Mutating a nanobody against a bacterial MgsA AAA+ ATPase C-terminal domain-containing protein

Target sequence (possibly one domain of the full protein): MPDDGYESNSEMQQIFSEDQRDRQPSNNEINWSVVDKADAARRIVTRKLLNGGKLHTGEDFERAAFVFQHGDTPDDYLLAHTLAMVAIARGQSSAIWIAAATLDRYLDSIHQPQIYGTQFHTKPDEPATQEPYNRGLISDAVRRQLGVPSQAAQEEQRKQSGAERPHP

Starting nanobody, a VHH of 118 residues: QVQLVESGGGLVQPGGSLRLSCAASGFSIGFSNMIWVRQAPGKGPEWIAYISGDGSESRDDSTKGRFTISRDNAKNTLYLQMTSLKPEDTALYYCARERPNYPGYAYRGPGTQVTVSS

Computed backbone of the complex, before any changes:
């Protein structure tokens, strides 16, 4: 389970650190032409680590989930969700959020309503939108158990997100 | 590599039409929200048309319905059909990819110049 004798993979840690560092600038300061290329390279190396059986800890799988969350296809997001579930099963409770976010991003990518409200899209000259969004599927009590903000908190975030956004 | 390349601009008389293209590589436009933006010299960027991954569209009111955004997923190409062009439409036009939670302008091409001159 959480402590089955493995240490977290140092190459996966470095990949994750670079992924996160690329996203630290303000959104309008991120150089996406560079970041998209780096993201693609990180997915390739992470796949090699996965296929080679080099990832073991819940931390490893959470980090890999973030790398594939930053992919470009529905399959990238489904893989990210699967890796987040593995992380949770290995006791990495911090991966609960990325599990919710990856399912929402997958649904968004196949044009279906999101469940948790983790995806915000900016429309020009308008506050961000979370639509389409199946808000009624779960209650705020369920959201609280998942560490997902309440509907009221999300609405405040949406109104303010023209300048700031939640991180992945 | 991720790349966007715009084309189809040029010199056109008022009242004329142009179709701009944005050829994408390195990602699928069919899963992305895409936007057309223009920038005239000395002015800030101005969005003009938006298409979501599910195909829903919105347009800036300033174009008064003269511009239509569309895409061809098989060619991985975004289009802007411009009609009834006016001198105030003169600008550099470029496309951009939006990412969820990292809105608009996530990546853009070098643009294509549209000049409307009487």

Numbering runs sequentially along each chain and follows no antibody scheme. The site of interest on the target included a loop stretch from Thr118 to Glu126, helical residues such as Trp32, Ser33, Asp36, Pro74 and Ser109, and the loop residues Asp72 and His111.

All structures and binding outcomes here were computed, not measured. Each variant was made from the best design so far, which I call the parent. The first parent was the starting nanobody, which could not be placed on the target with confidence.

Variant 1. Ser56→Pro/Glu98→Asp was assessed first, and its predicted binding was weaker than the parent's. Proline restricted the backbone in CDR2, while aspartate kept the negative charge in CDR3 on a shorter side chain. Neither design had a reliable binding mode, so contacts could not explain the difference. Both mutations were dropped.

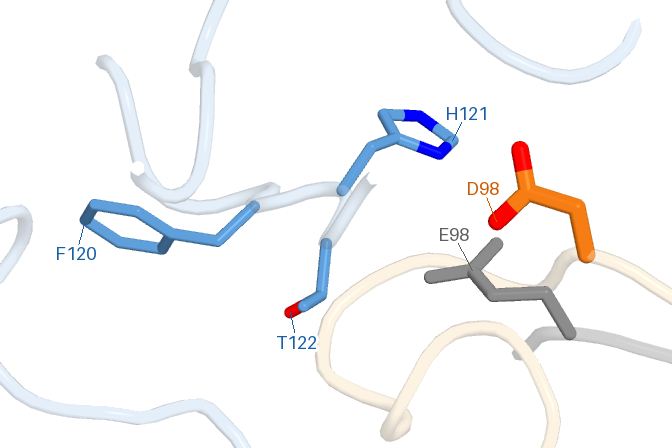
Glu98→Asp near target Phe120, His121 and Thr122, with the old side chain in gray, the new one in orange and target residues in blue. In every panel, a dashed line is a polar contact in that particular model; some don't hold up in repeat predictions, and the text doesn't count them.

Variant 2. Tyr50→Phe/Tyr102→Arg/Tyr107→Glu seemed, in the model, to bind less strongly than the parent. It removed a hydroxyl in CDR2 and exchanged two CDR3 rings for charged side chains. Losing aromatic surface may have hurt, but there was no trustworthy placement before or after to check this against. The starting sequence remained the parent.

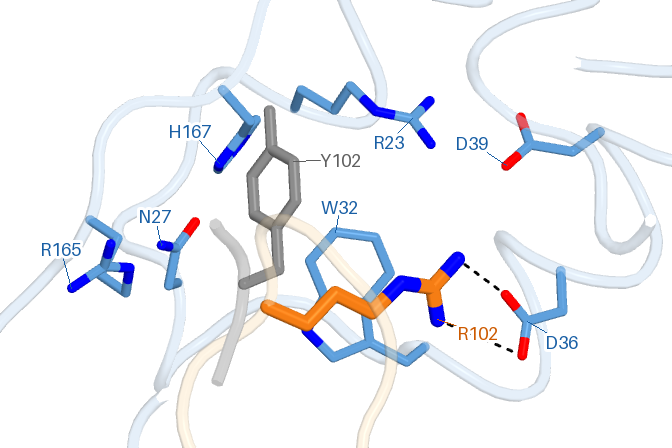
Tyr102→Arg with target residues including Asn27, Trp32, Asp36 and His167.

Variant 3. Phe31→Ser/Gly55→Arg/Ser56→Pro was predicted to be a stronger binder than the parent. The nanobody now took up a defined position, with its CDR1 Ser31 resting against target Pro74. Neither Arg55 nor Pro56 in CDR2 made a consistent target contact. A small residue at 31 plausibly fitted where phenylalanine could not, although the CDR2 mutations might have helped through loop shape or charge. All three were carried forward.

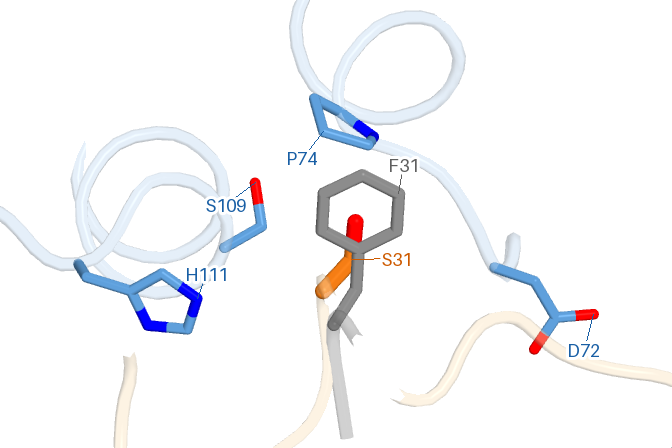
Phe31→Ser with target Asp72, Pro74, Ser109 and His111.

Variant 4. For Gly30→Asp/Ser31→Ala/Glu98→Leu, computed binding was weaker than the parent's. In the parent, the Gly30 backbone hydrogen-bonded to target His111, Ser31 lay against target Pro74, and Glu98 both packed against and hydrogen-bonded to target His121. The variant sat differently, with Asp30 grazing target Ala153, Ala31 against target Glu156 and Leu98 against target Trp97. Removing polar groups may have cost the nanobody its original anchorage, and the new contacts apparently did not compensate. The parent stayed.

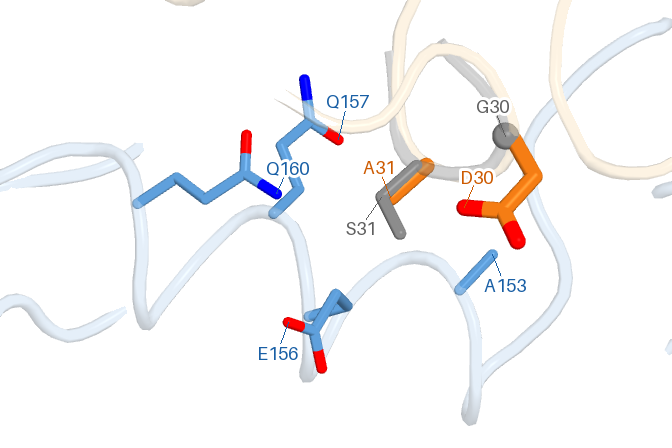
Ser31→Ala and Gly30→Asp with target Ala153, Glu156, Gln157 and Gln160, the parent superimposed on the variant's pose.

Variant 5. Gly30→Asp/Pro56→Lys/Glu98→Leu appeared to bind far less strongly than the parent in the prediction. No dependable pose remained. Binder Pro56 had made no lasting contact, so suspicion fell more naturally on Gly30 and Glu98, the partners of target His111 and His121. A leucine side chain cannot replace glutamate as a hydrogen-bond acceptor, though its effect was not separated from the others. Nothing was kept.

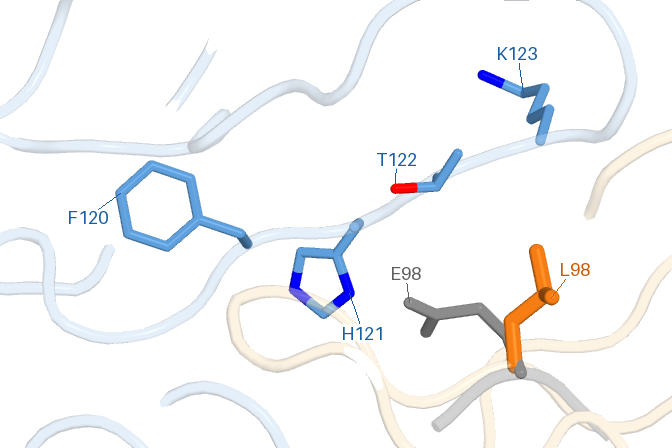
Glu98→Leu with target Phe120 through Lys123, the variant overlaid on the parent's pose.

Variant 6. Asn101→Ile/Ala106→Phe/Tyr107→Ser was modelled as a weaker binder than the parent. In the parent's CDR3, Asn101 hydrogen-bonded to the backbone of target Thr118 and Phe120 and also paired with Phe120 main chain to main chain. Ala106 brushed target Trp32, and Tyr107 leaned on target Ser33. The variant could not be placed reliably and was discarded. Isoleucine lacks the amide for those side-chain bonds, and serine offers far less surface than tyrosine, so either loss could have mattered, as could the added bulk at 106.

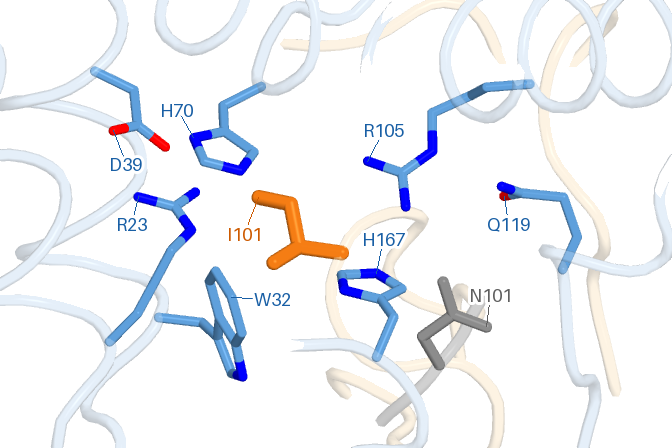
Asn101→Ile overlaid on the parent's pose, with target residues including Trp32, His70, Arg105 and Gln119.

Variant 7. With Asn33→Tyr/Arg99→Val/Ala106→Lys, predicted binding was on par with the parent's. CDR1 Asn33 had hydrogen-bonded to target His121, whereas tyrosine packed against His121 and target Asp108 and hydrogen-bonded to the latter. Lys106 made fuller contact with target Trp32 than alanine had. In exchange, Val99 gave up arginine's salt bridge to target Asp36 and its packing on Trp32, and binder Pro103 lost contact with target Asn27 and Gly162. Gains and losses seem to have cancelled, and the parent was retained.

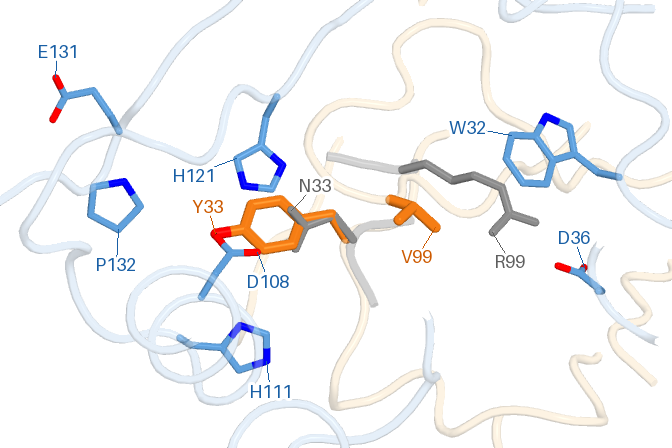
Asn33→Tyr and Arg99→Val with target residues including Trp32, Asp36, Asp108 and His121.

Variant 8. Ser32→His seemed to bind far less strongly than the parent, according to the model. This CDR1 serine had only skimmed target His111, yet replacing it left no credible binding mode. The imidazole ring probably needed more room than was available, or disturbed the loop's shape. A light contact evidently did not mean a position was free to vary, and serine stayed.

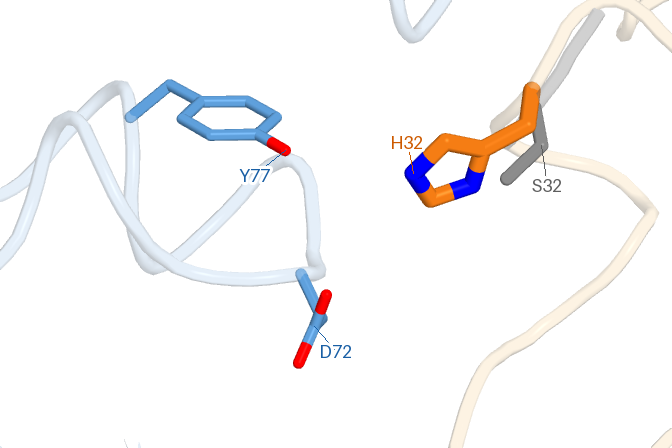
Ser32→His with target Asp72 and Tyr77, the variant superimposed on the parent's pose.

Variant 9. Ser28→Ala was computed to be a stronger binder than the parent. The CDR1 serine had no stable target contact, while alanine just reached target Asp72. Elsewhere, binder Ile35 lost its packing against target Lys123. These small shifts did not really explain the gain, though shedding a hydroxyl with no target partner or adjusting the loop might have helped. Ala28 became part of the parent.

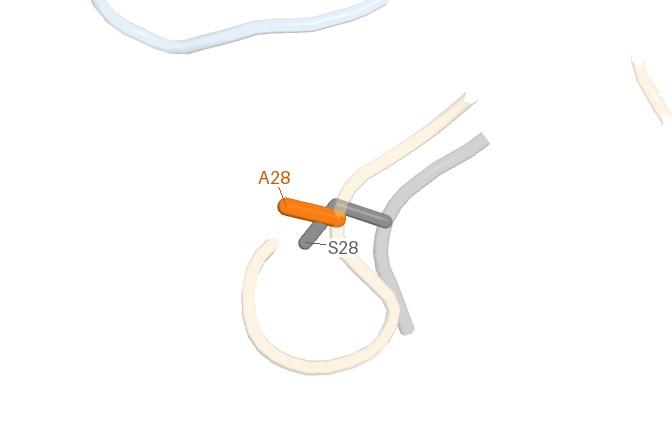
Ser28→Ala, with no target residue near enough to be drawn.

Variant 10. The predicted binding of Asn33→Ser/Arg59→His/Glu98→Leu was far weaker than the parent's. Binder Asn33 and Glu98 had both hydrogen-bonded to target His121, and Glu98 also reached the backbone of target Thr122. Arg59 in CDR2 had lightly touched target Asp125. The variant had no settled position and was dropped. Changing both partners of His121 at once was a likely cause, but a contribution from position 59 could not be excluded.

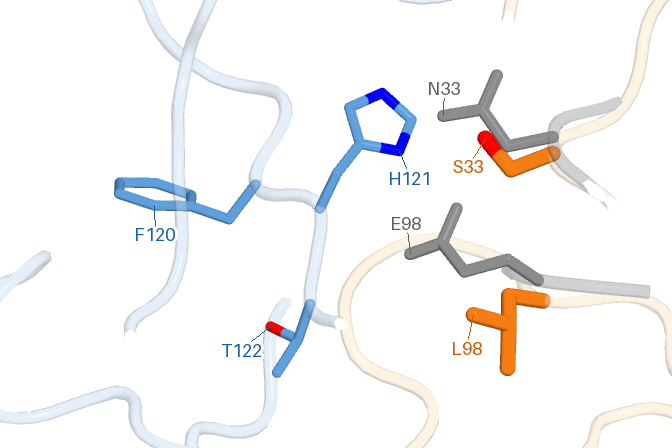
Glu98→Leu and Asn33→Ser overlaid on the parent's pose, with target Phe120, His121 and Thr122.

Variant 11. Asn33→Arg/Ile35→Leu/Tyr50→Trp appeared in the model to bind far less strongly than the parent. All three original residues had faced one target loop, with Asn33 bonded to His121, Ile35 against Pro124 and Tyr50 against Lys123. No convincing pose survived. Larger side chains may have crowded that loop, and arginine would also have brought positive charge near the target's lysine. The parent was unchanged.

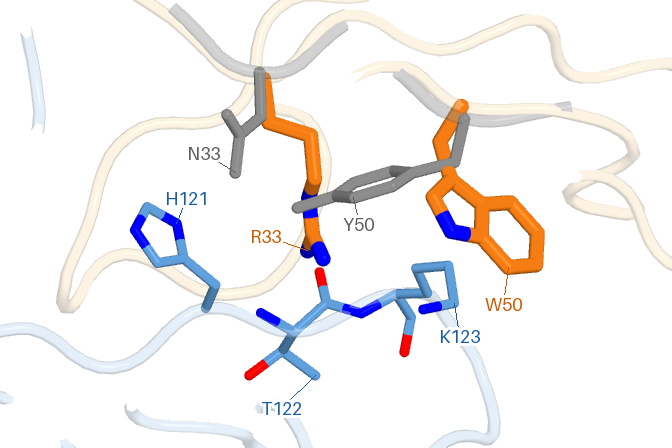
Tyr50→Trp and Asn33→Arg laid over the parent's pose, with target His121, Thr122 and Lys123.

Variant 12. Ala28→Thr/Pro56→Lys/Glu98→Leu was predicted to be a far weaker binder than the parent. Its placement was uncertain, so only the old contacts offered clues. Threonine added a branched side chain where alanine had just met target Asp72, and lysine replaced a proline with no steady partner. Leucine again removed the carboxylate that bonded to target His121 and Thr122, a recurring suspect. The variant was set aside.

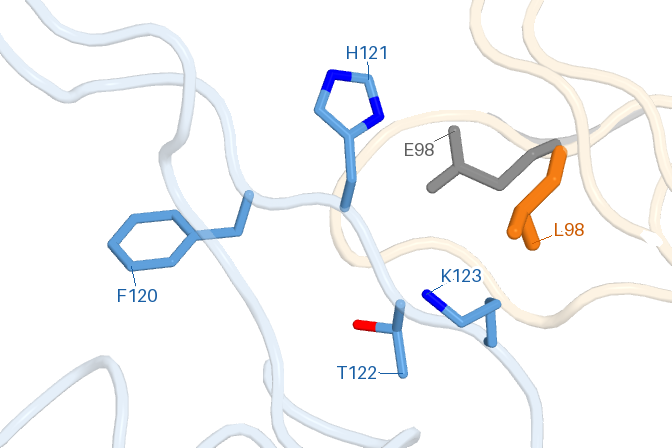
Glu98→Leu on the parent's pose, with target Phe120, His121, Thr122 and Lys123.

Variant 13. For Gly30→Asp/Asn33→Glu/Glu98→Leu, modelled binding was weaker than the parent's. Asp30 kept the backbone hydrogen bond to target His111, and Glu33 kept the bond to target His121 while adding packing. Leu98, however, lost glutamate's bonds and only grazed target Thr122 and Lys123, and binder Tyr105 lost its bond to the Thr122 backbone. New contacts from binder Ile35, Tyr102 and Tyr107, to target Lys123, Asn27 and the Trp32 backbone respectively, were apparently not enough. Glu33 may have partly covered for the missing acid at 98, but the parent stood.

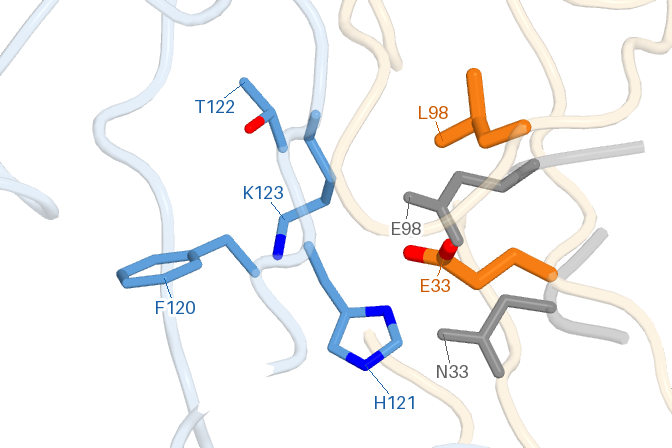
Glu98→Leu and Asn33→Glu with target Phe120 through Lys123.

Variant 14. Arg97→Asn/Glu98→Pro/Tyr102→Phe seemed, by prediction, to bind far less strongly than the parent. Arg97 had formed a salt bridge with target Asp72, Glu98 had held target His121 and Thr122, and Tyr102 had lain against target Ile30, Trp32 and His167. The variant found no reliable pose and was dropped. Phenylalanine preserved the ring, so losing two charged contacts and putting proline near the base of CDR3 looked the likelier explanation.

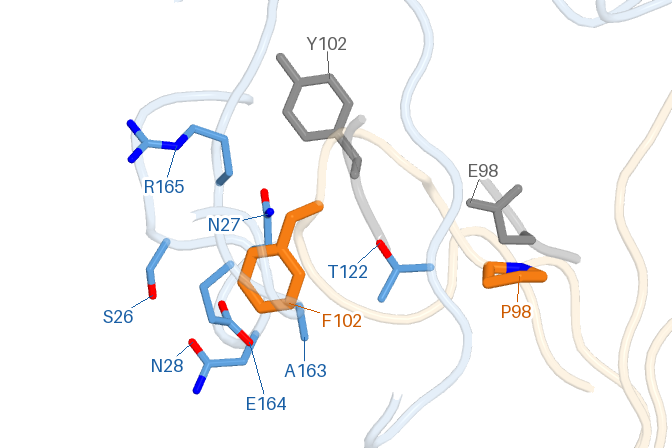
Tyr102→Phe and Glu98→Pro overlaid on the parent's pose, with target residues including Asn27, Thr122 and Arg165.

Variant 15. Glu57→Tyr/Asn101→Trp/Tyr102→Trp was computed to be a far weaker binder than the parent. It removed the CDR2 acid that paired with target Lys123 and the amide that bonded to the backbone of target Thr118 and Phe120. It also enlarged the ring beside target Trp32. The nanobody could no longer be positioned with confidence, which suggested that aromatic bulk was a poor substitute for matched polar contacts. None of it was kept.

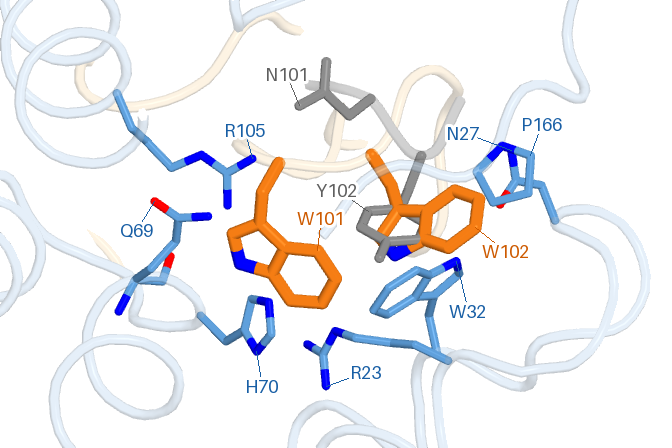
Asn101→Trp and Tyr102→Trp superimposed on the parent's pose, with target residues including Asn27, Trp32, His70 and Arg105.

Variant 16. With Ile29→Phe/Gly30→Arg, predicted binding was far stronger than the parent's. The mutated residues' own contacts did not explain it: position 29 still had no steady partner, and Arg30 made the same backbone bond to target His111 as glycine. Their neighbours changed, however. Ala28 now packed against target Asp72 and bonded to it through its backbone, and Ser31 gained a hydrogen bond to the backbone of target Ser109, while Tyr102 lost contact with target Ile30. The pair may have settled CDR1 into a better-fitting shape, and positive charge may have suited this acidic target. Both were carried forward, with their separate effects unknown.

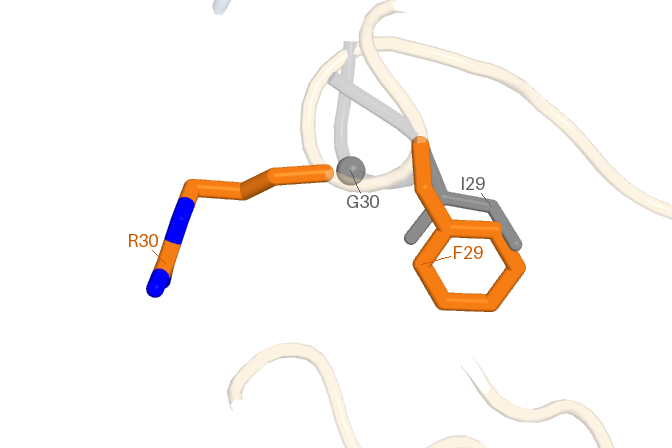
Gly30→Arg and Ile29→Phe, with no target residue close enough to be shown.

Variant 17. Ser31→Thr appeared to bind far less strongly than the parent in the model. Serine had packed against target Pro74 and Ser109 and hydrogen-bonded to the Ser109 backbone. Threonine stayed against Pro74 but lost Ser109, bonding to the backbone of target Asp72 instead. As the only addition was a methyl group, the spot probably had too little room for a branched side chain to point its hydroxyl the same way. Serine was retained.

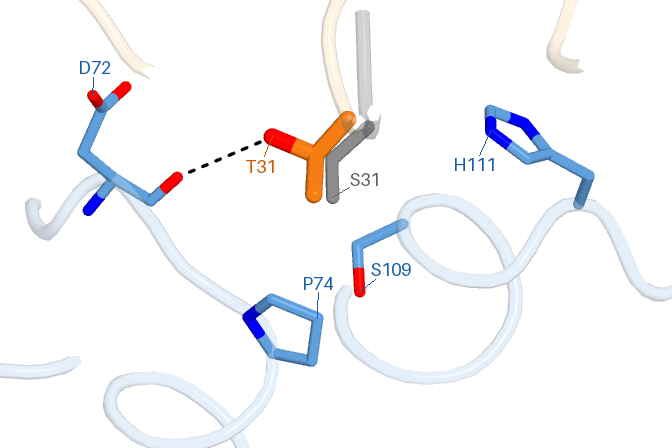
Ser31→Thr with target Asp72, Pro74, Ser109 and His111.

The best design overall was variant 16, which carried Ser28→Ala/Ile29→Phe/Gly30→Arg/Phe31→Ser/Gly55→Arg/Ser56→Pro. It had a confidently modelled interface and was predicted to bind far more strongly than the starting nanobody.

Final sequence: QVQLVESGGGLVQPGGSLRLSCAASGFAFRSSNMIWVRQAPGKGPEWIAYISGDRPESRDDSTKGRFTISRDNAKNTLYLQMTSLKPEDTALYYCARERPNYPGYAYRGPGTQVTVSS

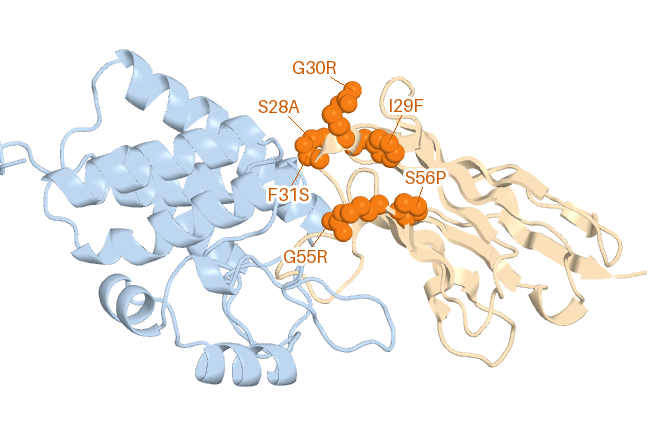
The whole final complex, with the target in pale blue, the binder in pale orange and side chains that differ from the start as orange spheres.

In CDR1, the predictions favored small residues facing the target: alanine at 28 against target Asp72, serine at 31 against target Pro74 and Ser109, and serine at 32. Each was supported by a single mutation, making these the firmest lessons. Phe29 and Arg30 were favored as a pair, apparently for indirect reasons.

Along the target's Thr118 to Glu126 loop, they favored well-matched polar groups. Binder Asn33 and Glu98 bonded to His121, Asn101 to the loop's backbone, and Glu57 and Arg59 formed salt bridges with Lys123 and Asp125 respectively. Binder Ile35, framework Trp47, Tyr50, Pro100 and Tyr105 supplied the surrounding packing. Elsewhere, basic Arg97 and Arg99 met target Asp72 and Asp36, while aromatic Tyr102 and Tyr107 lay against target Trp32. These preferences rested on modelled contacts and combined mutations, so they were less certain, and Arg99 was lost without net cost in one combination.

The clearest things to avoid, going by the predictions, were threonine at 31 and histidine at 32. Every variant that replaced Glu98, Asn101 or Tyr102, or put aspartate at 30, also fared worse, although none of those changes was tested alone. Overall, the models favored a close-fitting CDR1 with the polar contacts around target His121 left intact.